Engineer: The target is an anti-anti-sigma regulatory factor from Micromonosporaceae, possibly just one domain of it, and the binder is an antibody Fv.

Target sequence: MPQTSDRQPSLVDIERGDDGTLVVVPHGTVGAEHAGPLRRILVQAFRRERPSLVILDLADVAAVDPINLGTLIAAGEIAADQRVPIYYDNPPPILAGQLAAAGIPHQHVRTTDS

Starting design: VH: EVQLVESGGGLVQPGGSLRLSCAASGFTFKYNRIHWVRQAPGKGLEWVGWISGRSGRTDYADSVKGRFTISADTSKNTAYLQMNSLRAEDTAVYYCARESLYFDYWGQGTLVTVSS VL: DIQMTQSPSSLSASVGDRVTITCRASQDINDNLAWYQQKPGKAPKLLIYSADTLQSGVPSRFSGSGSGTDFTLTISSLQPEDFATYYCQQGYKYPWTFGQGTKVEIK

Predicted starting complex, target first:
């Protein structure tokens, strides 16, 4: 069992701005326990909320498993289809490489901003 | 409605100082980067630098590094450009712009004239 | 720094003409290119980002193409409100740099 508290948003946090900005903050080693919450947050955002800007804040991410990596990549594809700006902020070097290999545009990845 | 309004431009002598303000409304400064871009009379656009509303980190063009400082007051949703050791070549209209992959909103600009 | 070179520096055209402006980057910037329109006394306005994607509210007569180092802005049928100066800008890495501009004037 993970040591994170179910009464706190310790797996994935959300920040919402008055301007329609959505910030999604996954924590730690992003694995099986993150997959449901992360996907639900992103699907809800793109399907119902129609944010004006999405920030995937990856500063506290140690690593990402293949399923969650697929979710992060899919978010970028959906954002492009809906013409929603999206950023991948401060991914660790391995994750940054995985995003680039998957075709995430360079200008969508921001370093030193977390 | 997203809006950026620059102020503080004017006439200043070479070697002088001036502080510009960029007041933002319609978006939360904390989640965004604000850039300064300048345009000398009859000339093109030149990037000056940026500040992150989230971290306060900055970066600068080499032409202004060491002379200009960008800062922010997040409680006022306002960015600032402190310009020191001004030179004639700093004469320009100074714009602030919001980063959304590129510059999606710009202020109207404020003119800085550096002349004896 | 990445140098951005626009061509031509100016052109004259009539309403209804097809106008093409080019922009060349000094190194490969993939699709990290934006186009801006600026009218006298006004701030620039974003037209196209990511080389080929129209900003919201921009008329469909504007289009962008290209990747790598060579990019094109096309206005398919020039309108009176399109007489302006156009700038390309790379967003690949800081410092973000602009082309020198292309002035489109009425013939």
């Amino acid at each position: 069992m993970p040591q994170t508290s179910d009464r706190q948003p310790s797996l994935v946090d959300i920040e919402r701005g008055d301007d329609g900005t959505l910030v999604v903050v996954p924590h730690g080693t992003v694995g099986a326990e993150h997959a449901g919450p992360l996907r639900r947050i992103l699907v809800q955002a793109f399907r119902r909320e129609r944010p004006s800007l999405v920030i995937l804040d990856l500063a506290d991410v140690a690593a990402v498993d293949p399923i969650n990596l697929g979710t992060l990549i899919a978010a970028g594809e959906i954002a492009a289809d809906q013409r929603v700006p999206i950023y991948y902020d401060n991914p660790p070097p391995i994750l940054a490489g995985q995003l680039a290999a998957a075709g995430i545009p360079h200008q969508h990845v921001r370093t030193t901003d977390s | 409605e997203v809006q950026l309004v620059e102020s503080g431009g004017g006439l200043v002598q070479p070697g002088g100082s001036l502080r510009l303000s960029c007041a933002a409304s319609g978006f939360t400064f904390k989640y965004n980067r604000i850039h300064w871009v300048r345009q000398a009379p009859g000339k093109g656009l030149e990037w000056v630098g940026w500040i992150s509303g989230r971290s306060g980190r900055t970066d600068y063009a080499d032409s202004v590094k060491g002379r200009f400082t960008i800062s922010a007051d997040t409680s006022k949703n306002t960015a600032y450009l402190q310009m020191n050791s001004l030179r004639a070549e700093d004469t320009a209209v100074y714009y602030c712009a919001r980063e959304s992959l590129y510059f999606d909103y710009w202020g109207q600009g404020t003119l800085v004239t550096v002349s004896s | 720094d990445i140098q951005m070179t626009q061509s031509p520096s100016s052109l004259s055209a009539s309403v209804g003409d097809r106008v093409t402006i080019t922009c060349r980057a000094s190194q490969d910037i993939n699709d990290n290119l934006a186009w801006y329109q600026q009218k006298p006394g006004k701030a620039p306005k974003l037209l196209i980002y990511s080389a080929d994607t129209l900003q919201s509210g921009v008329p469909s007569r504007f289009s962008g193409s290209g990747s790598g180092t060579d990019f094109t802005l096309t206005i398919s049928s020039l309108q009176p409100e399109d007489f302006a100066t156009y700038y390309c800008q790379q967003g690949y890495k800081y410092p973000w740099t602009f082309g020198q501009g292309t002035k489109v004037e009425i013939k």

Where does the antibody sit?

Analyst: Across a strand surface that includes the target's T21, V23 and Y87, reaching the loop at D19, the helix at H106 to H108 and the tail from R110. Every structure and outcome here is computed, and none is measured in an assay. Numbering is sequential along each chain. Antibody residues are marked heavy or light, and unmarked ones are the target's.

Engineer: The first step is heavy Y31R/R33E. The tyrosine rests on T21 and V23, while the arginine lies against the like-charged R110 and hydrogen-bonds to the T111 backbone. What happens?

Analyst: It ranks worse than the start, which remains the incumbent. No reliable binding arrangement emerges, so neither swap can be singled out.

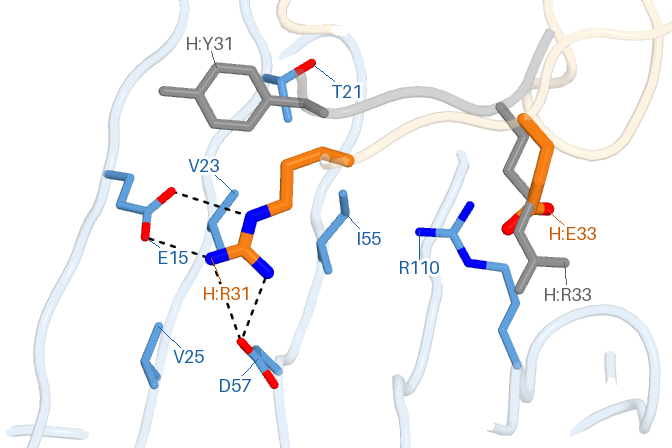
Heavy Y31R/R33E near T21, V23 and R110, with old side chains gray, new ones orange and target residues blue. Dashes in these pictures mark polar contacts in a single prediction; the text counts only contacts that most of the models share.

Engineer: And heavy Y31R/Y102E? The second tyrosine hydrogen-bonds to Q107.

Analyst: That ranks far worse, again without a dependable pose. Both steps put a charge on a greasy patch through heavy Y31R, which makes it a suspect.

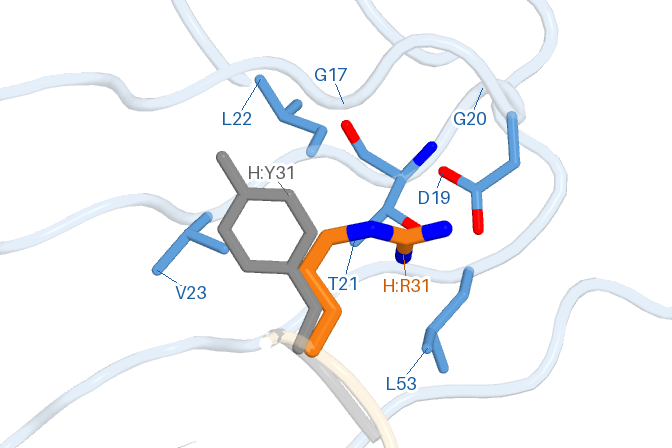
Heavy Y31R near T21 and V23, with the variant overlaid on the earlier pose.

Engineer: What about heavy F27R/T28L? The phenylalanine leans on D19, and the threonine's backbone hydrogen-bonds to it.

Analyst: The pair ranks better and becomes the incumbent. The antibody shifts, with heavy R27 bonding to the R16 backbone and heavy L28 lying over E15, G17 and T21. Heavy Y31 gains a backbone bond to R110, while the heavy K30 salt bridge to E15 and the heavy Y102 bond to Q107 disappear. Leucine may suit the exposed surface around a glycine, though the swaps share the credit.

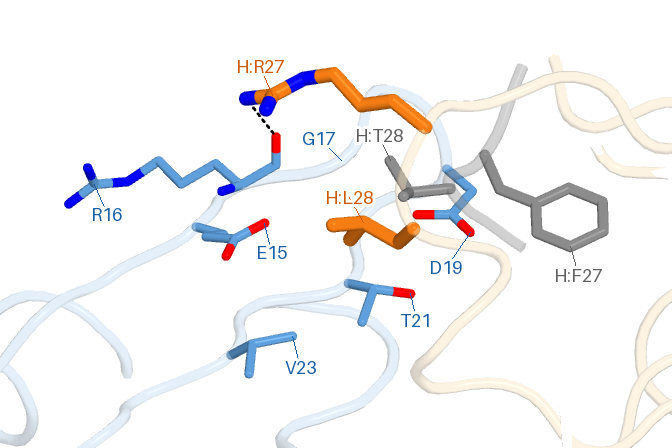
Heavy F27R/T28L near E15, R16, G17 and D19, with the old binder overlaid on the new pose.

Engineer: Next is heavy R33E with light Y49R. Heavy R33 still lies by R110, and the framework tyrosine touches R83 and bonds to its backbone.

Analyst: The combination is predicted to be severely damaging, and the model cannot place the antibody with confidence. Glutamate opposite R110 looks attractive on paper, but charge pairing does not rescue this pair.

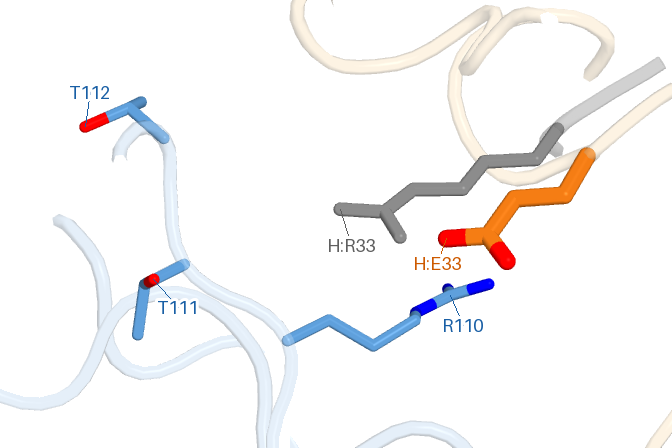
Heavy R33E beside R110, T111 and T112.

Engineer: How does heavy Y31R do alone? The tyrosine now hydrogen-bonds to E15, contacts V23, I55 and D57, and bonds to R110 through its backbone.

Analyst: Far worse is how it ranks, with no trustworthy pose. This time the swap is isolated. Despite the nearby acids, the site probably needs a ring to cover V23 and I55, which a flexible, charged arginine does poorly.

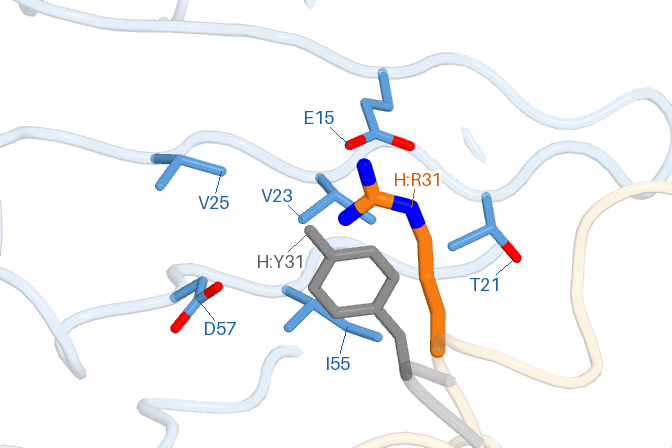
Heavy Y31R near E15, V23, I55 and D57, with the variant overlaid on the earlier pose.

Engineer: Take heavy R27F/N32L. The arginine bonds to the R16 backbone, and the asparagine has no lasting target contact.

Analyst: This is predicted to be advantageous and is carried forward. The restored heavy F27 meets D19 again, and heavy L32 grazes L53, I55 and R110. Heavy R33 loses its close like-charge encounter with R110, though heavy L28 and heavy R98 let go of T21. A nonpolar side chain plausibly fits better near L53 and I55, but its effect is not isolated.

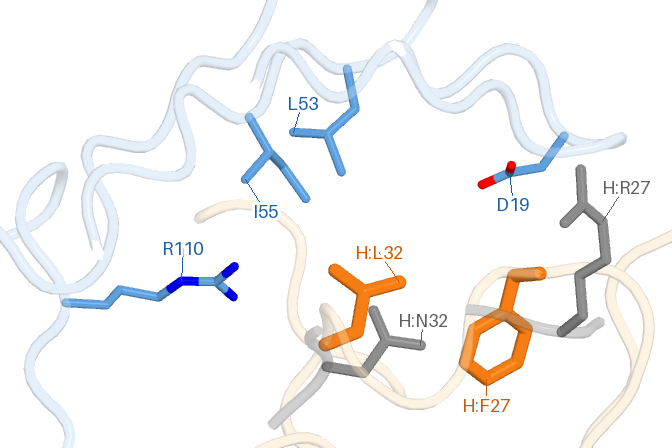
Heavy R27F/N32L near D19, L53, I55 and R110, with the old binder overlaid on the new pose.

Engineer: What does heavy L28T do? The leucine currently sits against G17.

Analyst: The reversion ranks far worse. Threonine regains the backbone bond to D19 but gives up G17. Leucine's cover of that strand appears to be worth more, and it probably contributed to the earlier gain.

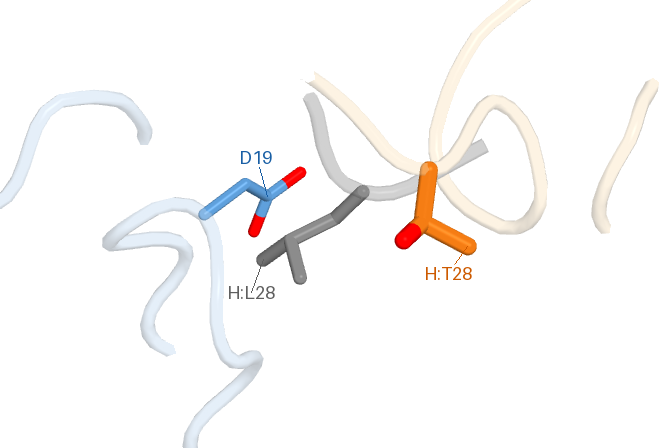
Heavy L28T beside D19, with the old binder overlaid on the new pose.

Engineer: Now light Y49R by itself, where the tyrosine bonds to the R83 backbone?

Analyst: It ranks better, giving a new incumbent. Arginine keeps that bond and adds contact with P85, while heavy R57 leaves D113. The long side chain seems able to serve a backbone carbonyl and lie along the proline together. That points to heavy R33E as the earlier problem, although the background has changed since.

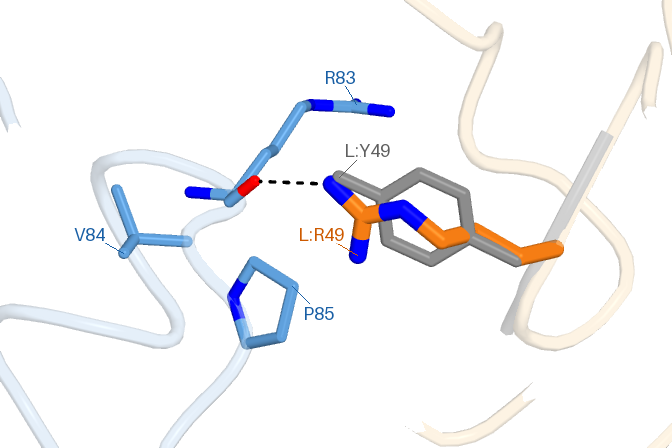
Light Y49R beside R83, V84 and P85.

Engineer: Consider heavy Y31I with light Y92D. Heavy Y31 keeps its contacts around E15, V23 and I55, and light Y92 lies against H106 with a backbone bond to it.

Analyst: The prediction is heavily damaging. Isoleucine retains I55 and the backbone bond to R110 but loses E15, V23 and D57. Aspartate hydrogen-bonds to H106 in place of the ring contact, and light N32 loses Q107. Gains elsewhere, including a heavy R54 salt bridge to D89, do not compensate. Either missing ring could be responsible, but being hydrophobic may not be enough at heavy position 31.

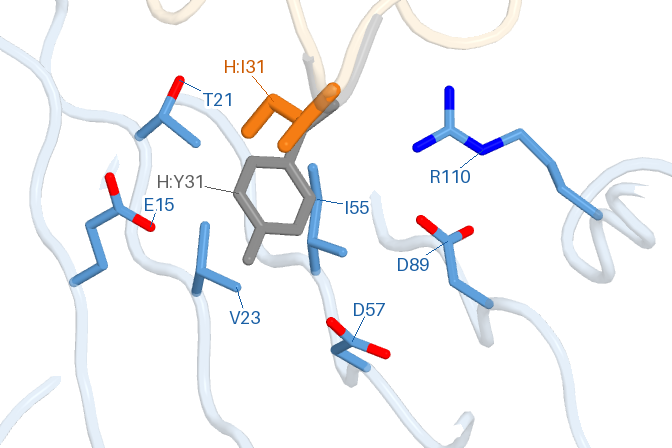
Heavy Y31I near E15, V23, I55 and R110.

Engineer: What of heavy G53P, in CDR-H2? The glycine makes no consistent contact with the target.

Analyst: Proline there is predicted to be advantageous and joins the incumbent. It has no consistent contact either, but salt bridges appear from heavy R54 to D89 and from light D52 to R83, while heavy Y31 loses D57. Proline restricts the backbone, so it may hold the loop in a useful shape.

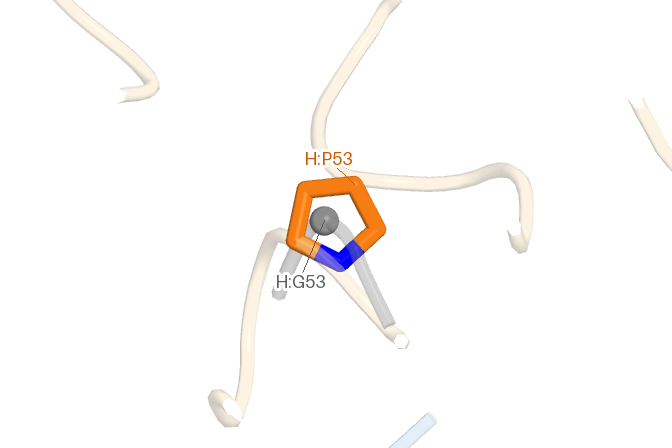
Heavy G53P, with no target residue close enough to be drawn.

Engineer: Light D52E lengthens the acid that pairs with R83. How does it fare?

Analyst: It is predicted to be tolerated, with essentially no change, and the incumbent stays. Glutamate loses the salt bridge and light T53 loses its bond to R83, while heavy R57 gains one to the T111 backbone. The pairing with R83 may contribute little, or that gain may offset it.

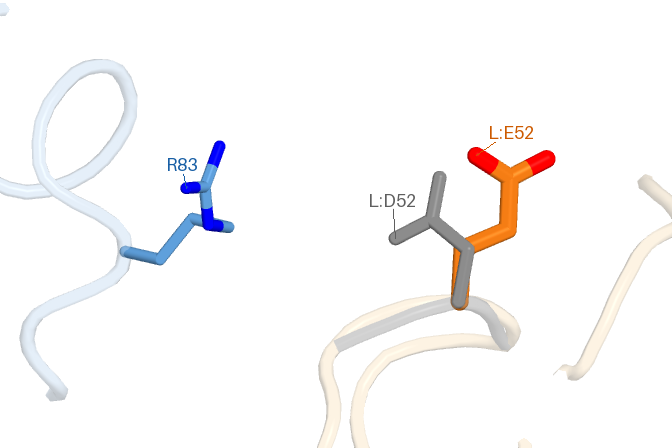
Light D52E near R83.

Engineer: Then comes heavy L28N/R57Y. The leucine now spans E15, R16 and G17, and the arginine rests on T112.

Analyst: Together they rank worse. Tyrosine still touches T112, whereas asparagine trades the broad contact for a hydrogen bond to E15. Light D52 and light T53 also lose their bonds to R83. The swaps are not separated, but the result fits a preference for nonpolar cover at heavy position 28.

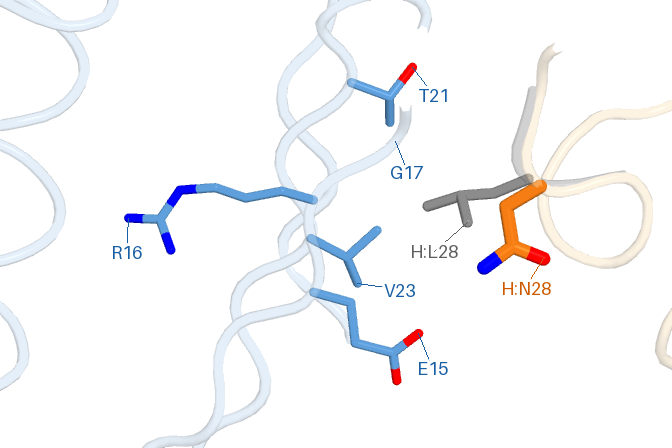
Heavy L28N near E15, R16 and G17.

Engineer: And heavy L28T with light R49Y? These replace the leucine over E15 to G17 and the arginine touching P85 and the R83 backbone.

Analyst: The double reversion is predicted to be damaging. Threonine bonds to D19 and touches T21, while tyrosine only brushes R83. Also lost are the salt bridges from heavy R98 to D19 and light D52 to R83, and the heavy E99 bond to Y87. This agrees with the single swaps at both positions.

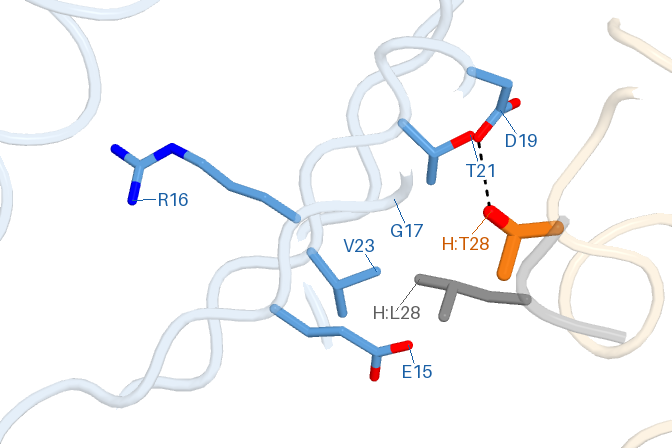
Heavy L28T near G17, D19 and T21.

Engineer: In CDR-H3, what about heavy R98Y/S100G? The arginine forms a salt bridge with D19, and the serine skims L53, P85 and Y87.

Analyst: That ranks far below the incumbent. Tyrosine hardly reaches D19, and although glycine makes a backbone bond to Y87, heavy L101 loses H108. Heavy Y31 and heavy R54 lose their bonds to R110 and D89 respectively. The missing charge pair, a looser loop, or both could explain it.

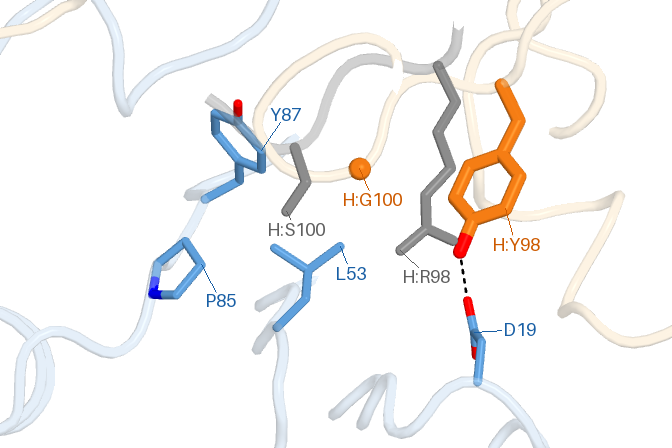
Heavy R98Y/S100G near D19, L53, P85 and Y87.

Engineer: Next, heavy S52D with light Y92F. The serine just reaches D113, and the tyrosine still has its ring and backbone against H106.

Analyst: The ranking is about level, so neither is kept. Aspartate brushes T112, and phenylalanine preserves both kinds of contact with H106. The tyrosine's hydroxyl therefore looks dispensable.

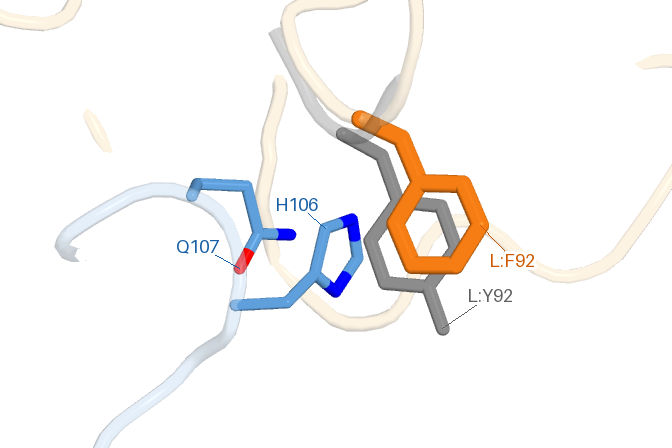
Light Y92F beside H106 and Q107.

Engineer: What does heavy S100A do to the serine's faint contact with L53, P85 and Y87?

Analyst: Alanine is predicted to be tolerated, without enough difference to displace the incumbent. It settles against L53, and heavy R57 bonds to the T111 backbone. This position seems to accept a small side chain with or without a hydroxyl.

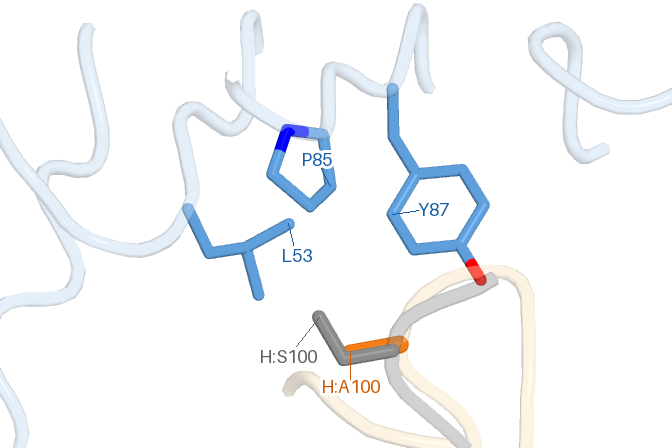
Heavy S100A near L53, P85 and Y87.

Engineer: How about heavy S55D, where the serine lies against D113?

Analyst: It ranks about the same and is not adopted. Aspartate touches T112 instead. The target's tail may leave enough room for the two acids to avoid each other.

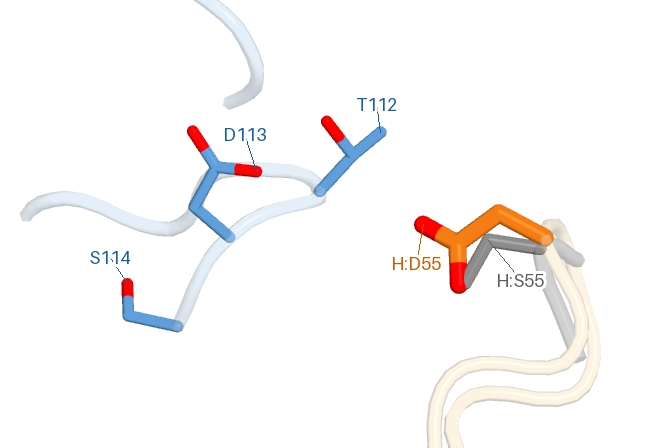
Heavy S55D near T112, D113 and S114.

Engineer: And heavy R98M/L101I? The arginine pairs with D19, while the leucine nestles among P85, Y87 and H108, its backbone bonding to Y87.

Analyst: The pair is predicted to be badly damaging, and no convincing complex forms. Methionine cannot make the salt bridge, and isoleucine branches nearer the backbone, which may spoil the fit. Their separate effects are unknown.

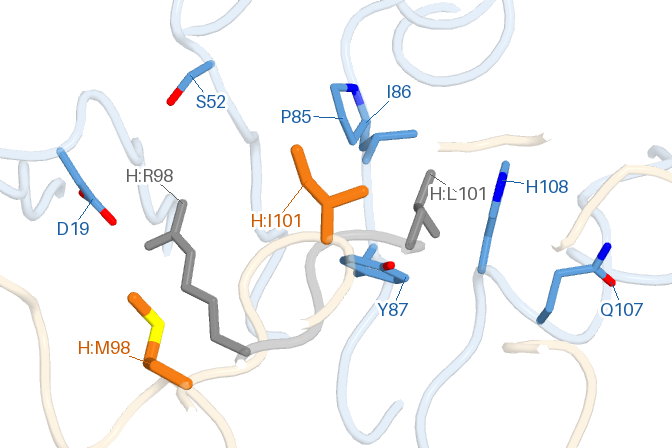
Heavy R98M/L101I near D19, P85, Y87 and H108.

Engineer: Which design comes out best overall?

Analyst: The one carrying heavy T28L/N32L/G53P and light Y49R, with heavy F27 restored. It ranks far better than the start, and its interface is predicted with confidence.

Final design: VH: EVQLVESGGGLVQPGGSLRLSCAASGFLFKYLRIHWVRQAPGKGLEWVGWISPRSGRTDYADSVKGRFTISADTSKNTAYLQMNSLRAEDTAVYYCARESLYFDYWGQGTLVTVSS VL: DIQMTQSPSSLSASVGDRVTITCRASQDINDNLAWYQQKPGKAPKLLIRSADTLQSGVPSRFSGSGSGTDFTLTISSLQPEDFATYYCQQGYKYPWTFGQGTKVEIK

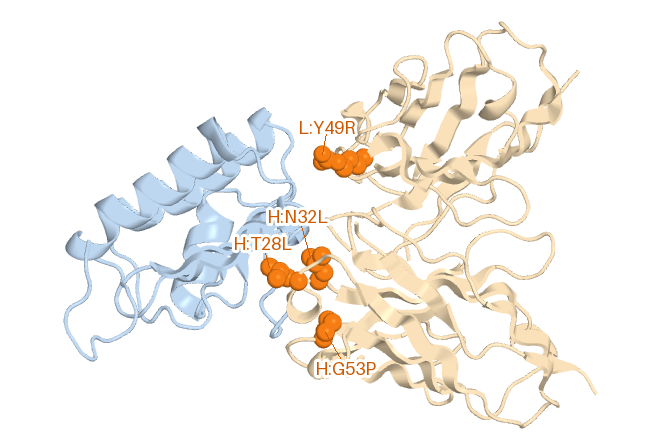
The whole final complex, with the target pale blue, the binder pale orange and side chains that differ from the start as orange spheres.

Engineer: So what does this target want from a binder?

Analyst: The predictions most clearly favor leucine at heavy 28 over E15 to G17, tyrosine at heavy 31 over V23 and I55, proline at heavy 53, and arginine at light 49 beside R83 and P85. Evidence from paired swaps also supports leucine at heavy 32, arginine at heavy 33, heavy R98 opposite D19, heavy L101 against Y87, and an aromatic ring at light 92 against H106. Heavy 52, 55 and 100 and light 52 accept the modest changes tried, without gain.

They disfavor arginine at heavy 31 and small polar residues at heavy 28 and, less certainly, glutamate at heavy 33 or removing the charge at heavy 98. Above all, they favor keeping the target's strand surface covered by well-fitting nonpolar and aromatic side chains, even where a nearby charge invites a salt bridge.